Minibinder design against a Flavobacteriaceae helix-turn-helix protein

The target was a helix-turn-helix domain-containing protein from Flavobacteriaceae, possibly a single domain of a larger chain. Its binding site lay in the C-terminal part of the sequence, where a loop and the neighbouring helices presented a mixture of charged, polar and hydrophobic side chains. All structures and binding effects here were computed, not measured.

Target sequence: MSESFSLELKNKLEHLMSSEKLYLRHELRLDDIAELLDISRHHASQVINENFNLNFYDFVNAYRIEEAKAKLCSGFENSSESISDIAYQCGFNNRVSFYKAFKKITHTTPTEFMIRAA

Starting binder, 68 residues: LEERIRALENLIRRFKRLRRRVRRRGGGSRRARRIIRRINIIILILIIARDKLEGALEKQKEKEKENQ

A model of the two together, with the target as the first chain:
Amino acid sequence: MSESFSLELKNKLEHLMSSEKLYLRHELRLDDIAELLDISRHHASQVINENFNLNFYDFVNAYRIEEAKAKLCSGFENSSESISDIAYQCGFNNRVSFYKAFKKITHTTPTEFMIRAA
Amino acid sequence: LEERIRALENLIRRFKRLRRRVRRRGGGSRRARRIIRRINIIILILIIARDKLEGALEKQKEKEKENQ
């Protein structure tokens, strides 16, 4: 895959993630990304690895965690949503996977993050 | 365990309502800001307590599934 074509696909993927918020889909698969970009599953994985240095799951979770950070700050001020509710809204299927991803990416727990933001 | 979580949710809601009143009436005064800081600490303590209980509830339900 040429460097310029890989960069084109990277830009398309970033646009799709932000505009359609694909990361919020609980059952988002690499096949779905491949289909949207009109490339093979193998090439979709390659684009993600080469341009972001992440596997598919870590790539999706990075977007999910950025959304979660915003919701945790908003929840402290405005809503009564629990941390588990926020995890679900951000595409996670359970509390355990959310906490693992949050800690891996931010190096803090969701409650530690809320303490710092307060 | 679920009953205690619900009680904490209610308390959080009540303190958030109190904070809104203080913000409206206080107009950004030094006294109002001090009261809001204390309310924020209380809300944070309650959120942490709720989170601990939610985690404990999830573990309890997982163990009950394993024993069935």

At the start, the binder's first helix faced the target loop running from Gly75 to Ser82. Its second helix lay across target Phe76, Ile83, Met114 and Ile115 and extended to Arg95 and Tyr99. A script chose the substitutions, and each trial was built on and compared with the current lead, the best design up to that point.

Trial 1. Together, I12V and R50H pushed predicted binding sharply upward. Binder Ile12, in the first helix, had made no lasting contact, whereas the smaller Val12 rested against target Glu81. In the second helix, His50 lay against target Ser82 just as Arg50 had. Binder Arg13 also came to touch Glu81, and Lys16 moved its backbone hydrogen bonds from target Gly75 and Ser79 to Asn78 and Ser80, while Arg19 lost its bond to Phe76. The first helix may have settled better against the loop, but neither substitution could be credited separately. Both were carried forward.

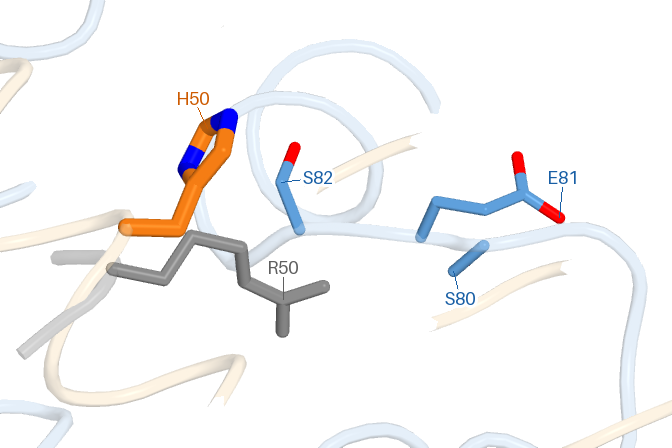
R50H near target Ser80, Glu81 and Ser82, with the old side chain in gray, the new one in orange and target residues in blue. The close-ups each come from a single predicted structure, whose polar contacts are dashed; the text goes by what most predictions agree on, which may be fewer bonds.

Trial 2. The binder was modified through I47W, and its predicted affinity fell steeply. Ile47, in the second helix, had nestled among target Phe76, Glu81, Ile83 and Met114. With tryptophan there, no reliable binding arrangement emerged. This largely hydrophobic pocket probably lacked room for an indole ring. The current lead kept Ile47.

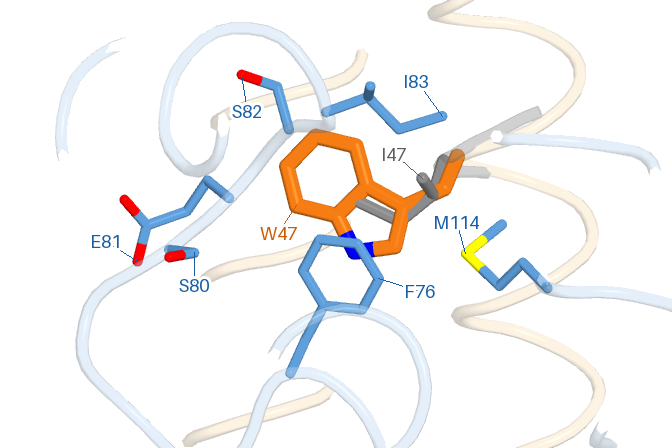
I47W overlaid on the earlier design's pose, among target Phe76, Glu81, Ile83 and Met114.

Trial 3. With E9S on the binder, modelled binding was up against the current lead. Glutamate and serine at this first-helix position both only grazed target Glu81, so the benefit may have come from removing a negative charge near another one. Elsewhere, binder Arg19 regained its hydrogen bond to the backbone of target Phe76, and binder Lys16 lost a salt bridge to Glu81. E9S was retained.

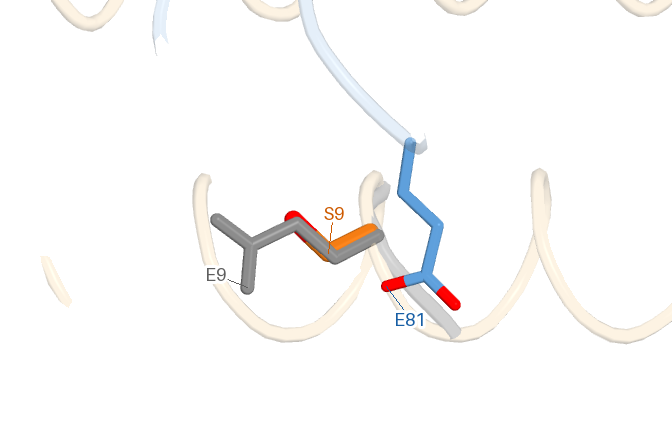
E9S beside target Glu81.

Trial 4. Introduced into the binder, R19N, R23S, D51E and E54A gave a severely compromised predicted affinity. In the first helix, Arg19 and Arg23 had formed salt bridges with target Glu77, and Arg19 had also bonded to the backbone of Gly75 and Phe76. In the second, Asp51 had sat against target Ile83, paired with Arg95 and hydrogen-bonded to Tyr99 and Thr111, while Glu54 had bonded to Ser84. The variant could not be placed on the target with confidence. Even D51E, which kept the charge, could have upset a closely fitted network by lengthening the side chain, but the blame could not be divided. The set was discarded.

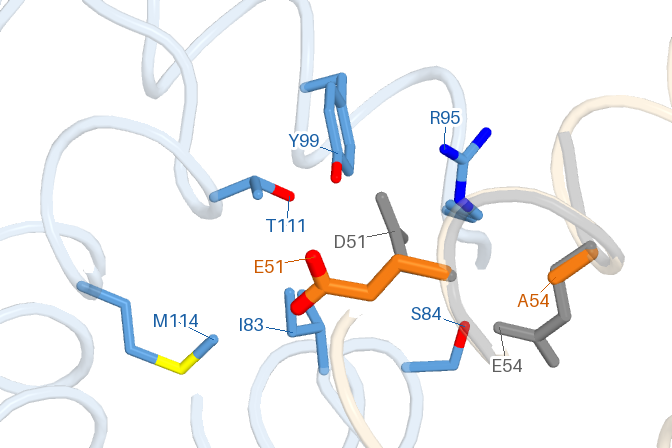
D51E and E54A overlaid on the earlier design's pose, near target Ile83, Ser84, Arg95, Tyr99 and Thr111.

Trial 5. Basically, I48L and K63R moved predicted binding nowhere. In the binder's second helix, Leu48 kept the contacts that Ile48 had made with target Thr111 and Ile115, and added Met114. Neither lysine nor arginine at binder position 63 engaged the target consistently. The patch seemed to accept either aliphatic isomer, and the extra contact brought no evident benefit. The current lead stood.

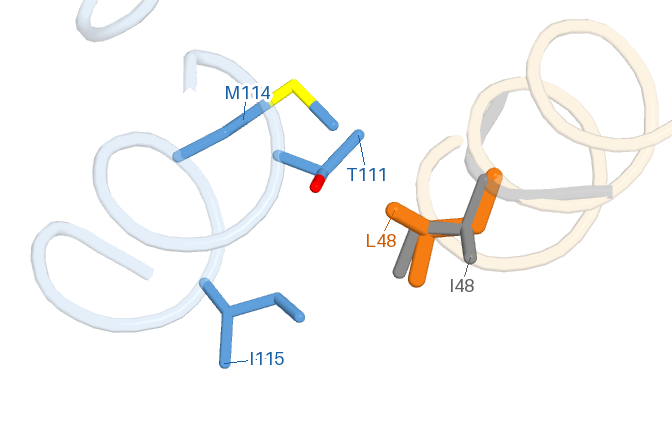
I48L against target Thr111, Met114 and Ile115.

Trial 6. It was through G55Y that the binder was next altered, and its computed affinity dropped a long way. Gly55, in the second helix between Asp51 and Glu58, had only brushed target Arg95, whereas the tyrosine pressed against it. The contacts alone did not explain the loss. Possibly the ring crowded an arginine that both of those binder acids paired with. Gly55 was kept.

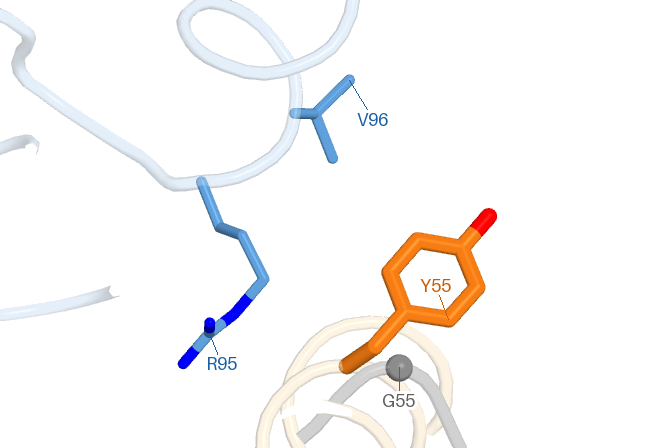
G55Y near target Arg95 and Val96.

Trial 7. E58I on the binder left predicted binding far below that of the current lead. Glu58, further along the second helix, had lain against target Arg95 and formed a salt bridge with it. Isoleucine offered a short, branched hydrocarbon with no charge to match the arginine, and no convincing complex was obtained. This suggested that the ion pair helped secure that end of the interface. The substitution was dropped.

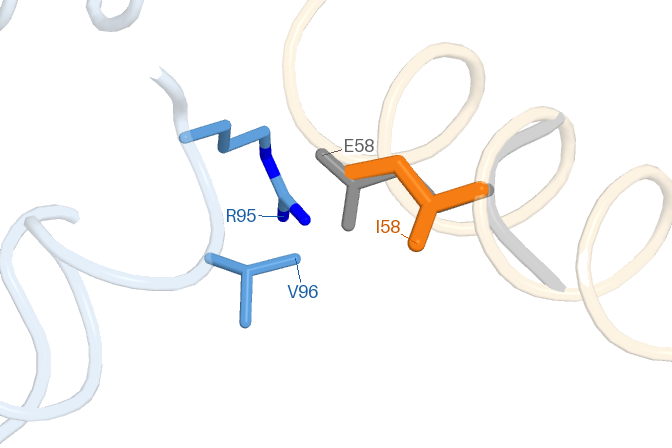
E58I overlaid on the earlier design's pose, near target Arg95 and Val96.

Trial 8. Introduced into the binder, N10A and I48L gave a predicted affinity that was essentially conserved. Binder position 10, in the first helix, had no regular partner on the target before or after. Leu48 again added target Met114 to Thr111 and Ile115, and binder Asp51 lost a backbone hydrogen bond to target Arg95. As in trial 5, leucine appeared to be a fair equivalent of isoleucine here. Neither substitution was adopted.

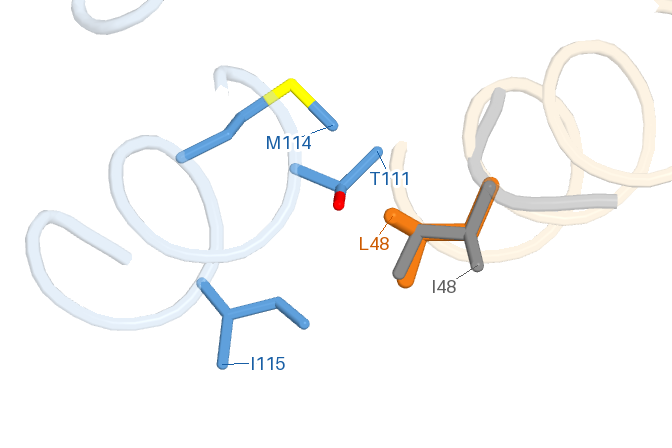
I48L beside target Thr111, Met114 and Ile115.

Trial 9. R13L pushed modelled binding downward. Arg13, in the binder's first helix, had both touched target Glu81 and formed a salt bridge with it. Leucine preserved only the touch. Binder Lys16 took up a salt bridge to Glu81, but this apparently did not compensate, suggesting that the acidic residue was better served with a positive charge at position 13. Arg13 stayed.

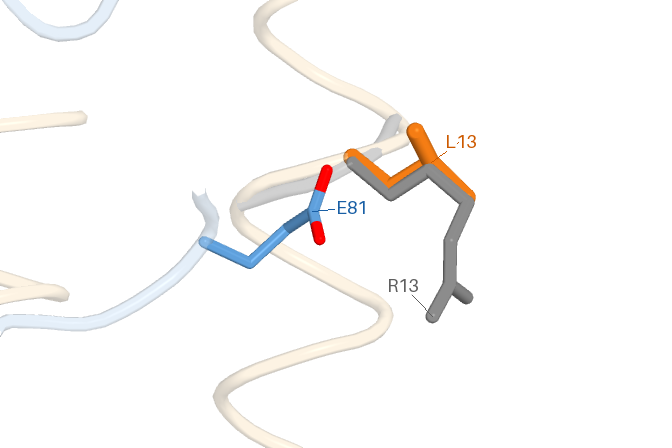
R13L beside target Glu81.

Trial 10. The binder was changed through K16R, R19K, I47V and I48M, and its expected affinity fell. Binder Lys16 had hydrogen-bonded to the backbone of target Phe76, Asn78 and Ser80. Arg16 kept only the Ser80 bond, although it leaned on Glu77 and Ser79 and paired with Glu81. Binder Lys19 still reached target Gly75 and Glu77 but lost Phe76. In the second helix, Val47 gave up target Glu81, Met48 gave up Thr111, and Ile43 gained Phe76. A poorer hold on the loop backbone was one plausible cause, since keeping a charge need not keep hydrogen-bond geometry, but no substitution was isolated. None was taken forward.

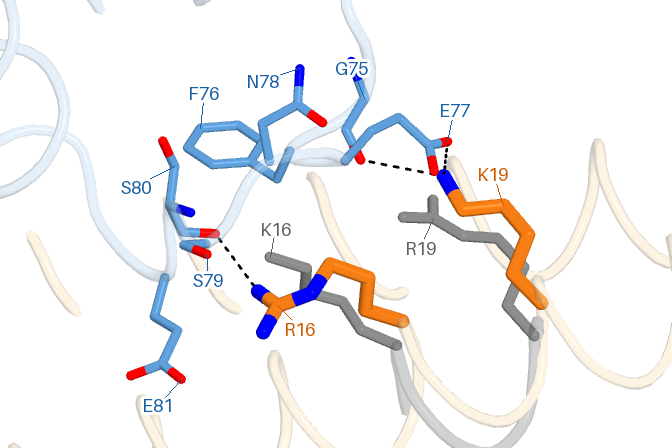
K16R and R19K along the target segment from Gly75 to Glu81.

Trial 11. With I47K and D51R on the binder, predicted binding was far down on the current lead. These substitutions put a charge where binder Ile47 had filled the hydrophobic pocket and reversed the charge that Asp51 had presented to target Arg95. The binder was modelled in a different pose, with Arg51 against target Glu14 and Ser18, salt-bridged to the former, and Lys47 close to the like-charged target Lys10. Both substitutions probably suited the original site poorly, and both were rejected.

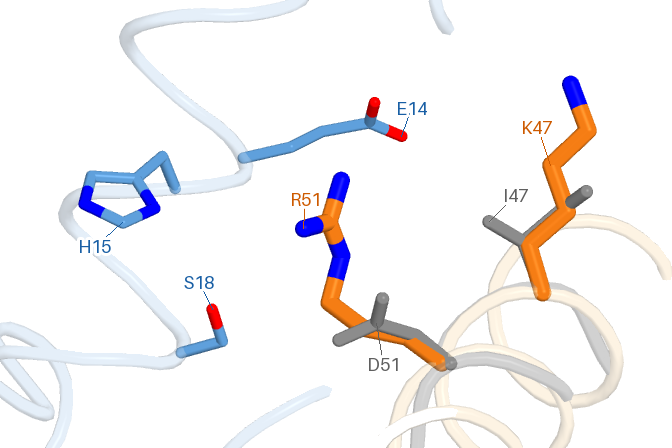
D51R and I47K with the earlier binder overlaid on the variant's pose, near target Glu14, His15 and Ser18.

Trial 12. Introduced into the binder, R4L, S9Y, R25E and I47V gave an improved predicted affinity. Where binder Ser9 had hardly reached target Glu81, Tyr9 lay across Glu81, Ser82 and Asp85 and hydrogen-bonded to both acids. Binder Val47 held target Phe76, Ile83 and Met114 but not Glu81, and binder Ile43 gained Phe76. Binder Lys16 replaced Arg13 in the salt bridge to Glu81, and His50 left target Ser82. Binder positions 4 and 25 stayed clear of the target. Tyrosine, with a broad ring and a hydroxyl donor suited to carboxylates, was a plausible source of the gain, though it was not tested alone. The whole set entered the current lead.

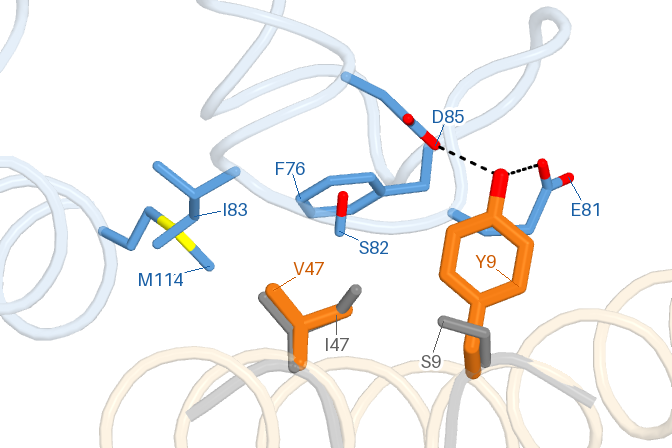
I47V and S9Y with target Phe76, Glu81, Ser82, Ile83, Asp85 and Met114.

Trial 13. V47E drove computed binding steeply downward. Binder Val47 had been enclosed by target Phe76, Ile83 and Met114, and the glutamate variant had no dependable pose. Burying a carboxylate among those side chains, close to target Glu81, was probably costly. Taken with the tryptophan and lysine variants, this pointed to a pocket that wanted a compact, uncharged occupant. Val47 remained.

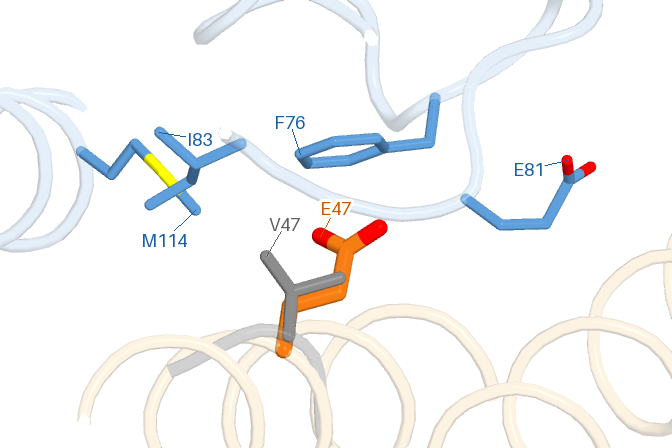
V47E overlaid on the earlier design's pose, among target Phe76, Glu81, Ile83 and Met114.

Trial 14. It was through Y9A, V12T, K16Q and E58Y that the binder was modified, and its predicted affinity declined. Binder Ala9 lost the tyrosine's hydrogen bonds and merely skimmed target Glu81, while Thr12 touched Glu81 as valine had. Binder Gln16 kept backbone bonds to target Phe76 and Ser80 but lost Asn78 and the Glu81 salt bridge, which binder Arg13 resumed. Binder Tyr58 lay on target Val96 instead of pairing with Arg95, so a pose could survive without that ion pair. The loss of polar contacts on both helices may have added up, though the individual shares were unknown. The current lead was unchanged.

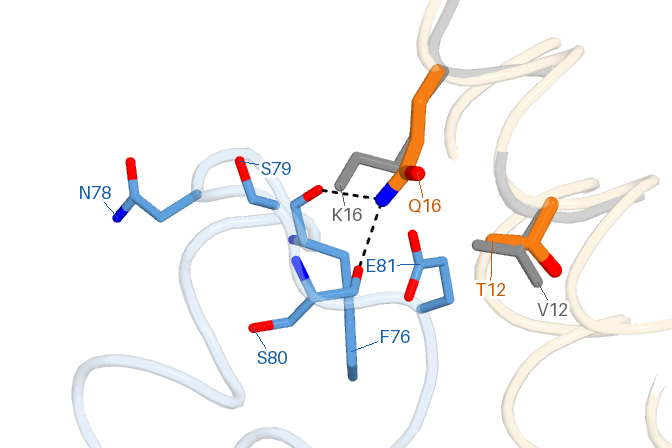
K16Q and V12T near target Phe76, Asn78, Ser79, Ser80 and Glu81.

Trial 15. R23Y on the binder left modelled binding about level with the current lead. Arg23, in the first helix, had formed a salt bridge with target Glu77, whereas tyrosine found no stable contact. That bridge thus seemed dispensable, perhaps because binder Arg19 also paired with Glu77. The substitution was not carried forward.

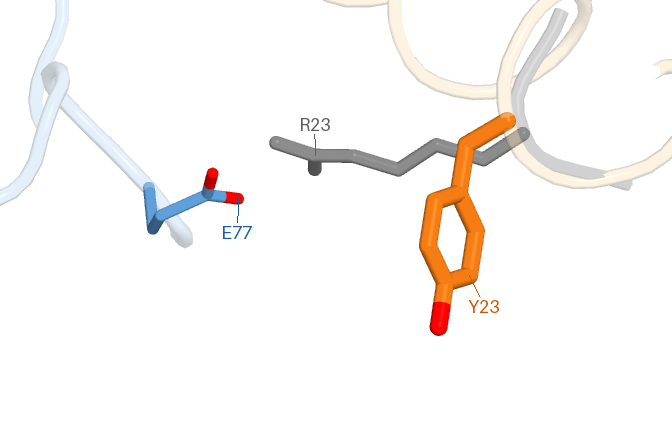
R23Y near target Glu77.

Trial 16. Introduced into the binder, Y9H, R23I, E54W and E58S gave a greatly reduced predicted affinity. They replaced the binder side chains that had bonded to target Glu81 and Asp85 (Tyr9), Glu77 (Arg23), Ser84 (Glu54) and Arg95 (Glu58), and the resulting pose was too uncertain to interpret. Trial 15 made the loss of Arg23 a less likely cause, and trial 7 cast suspicion on the loss of Glu58, but neither settled the matter. The set was not kept.

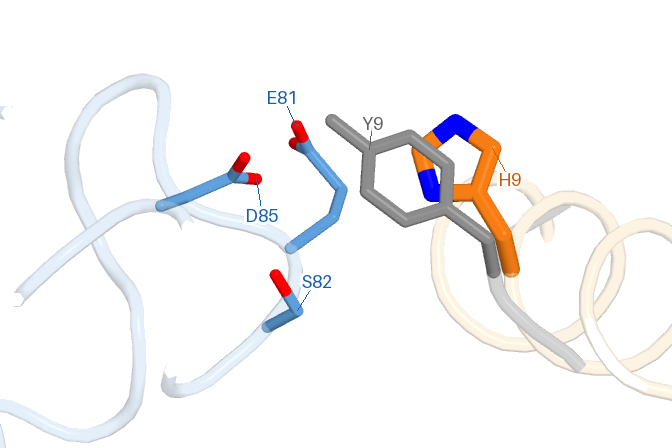
Y9H overlaid on the earlier design's pose, near target Glu81, Ser82 and Asp85.

The best design overall was that of trial 12, which differed from the start by R4L, E9Y, I12V, R25E, I47V and R50H. It was predicted to bind far better than the starting binder, with a confidently modelled interface.

Final binder sequence: LEELIRALYNLVRRFKRLRRRVRREGGGSRRARRIIRRINIIILILVIAHDKLEGALEKQKEKEKENQ

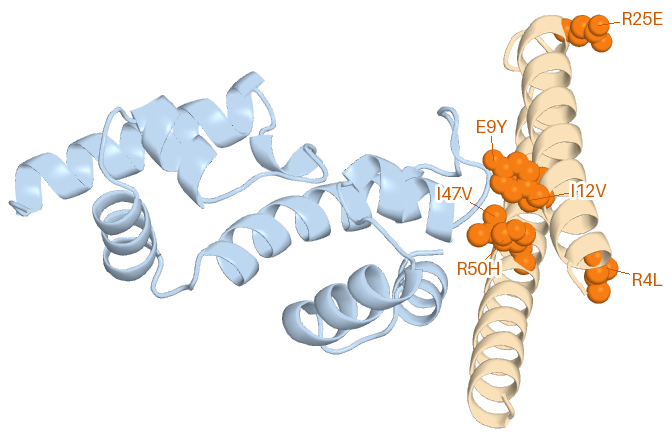
The whole final complex, with the target in pale blue, the binder in pale orange and the side chains that differ from the start as orange spheres.

At the hydrophobic centre, the predictions favored valine or isoleucine at binder position 47, in the pocket formed by target Phe76, Ile83 and Met114. Binder Ile43, Leu44 and an isoleucine or leucine at 48 extended that packing. Around target Arg95 they favored the binder acids Asp51 and Glu58 with glycine at 55, while binder Glu54 bonded to target Ser84. Along the acidic loop and the adjoining Asp85, the preferred binder had Tyr9, Val12 and Arg13 near target Glu81, with Lys16 and Arg19 bonding to the loop backbone and pairing with its glutamates. Support for positions 12, 16, 19, 51 and 54, and for tyrosine at 9, came only from contacts and combined substitutions, and Arg23 appeared optional. The predictions argued against bulk or charge at binder position 47, a large ring at 55, an acid at 9, and trading the charges at 13 or 58 for hydrophobic side chains.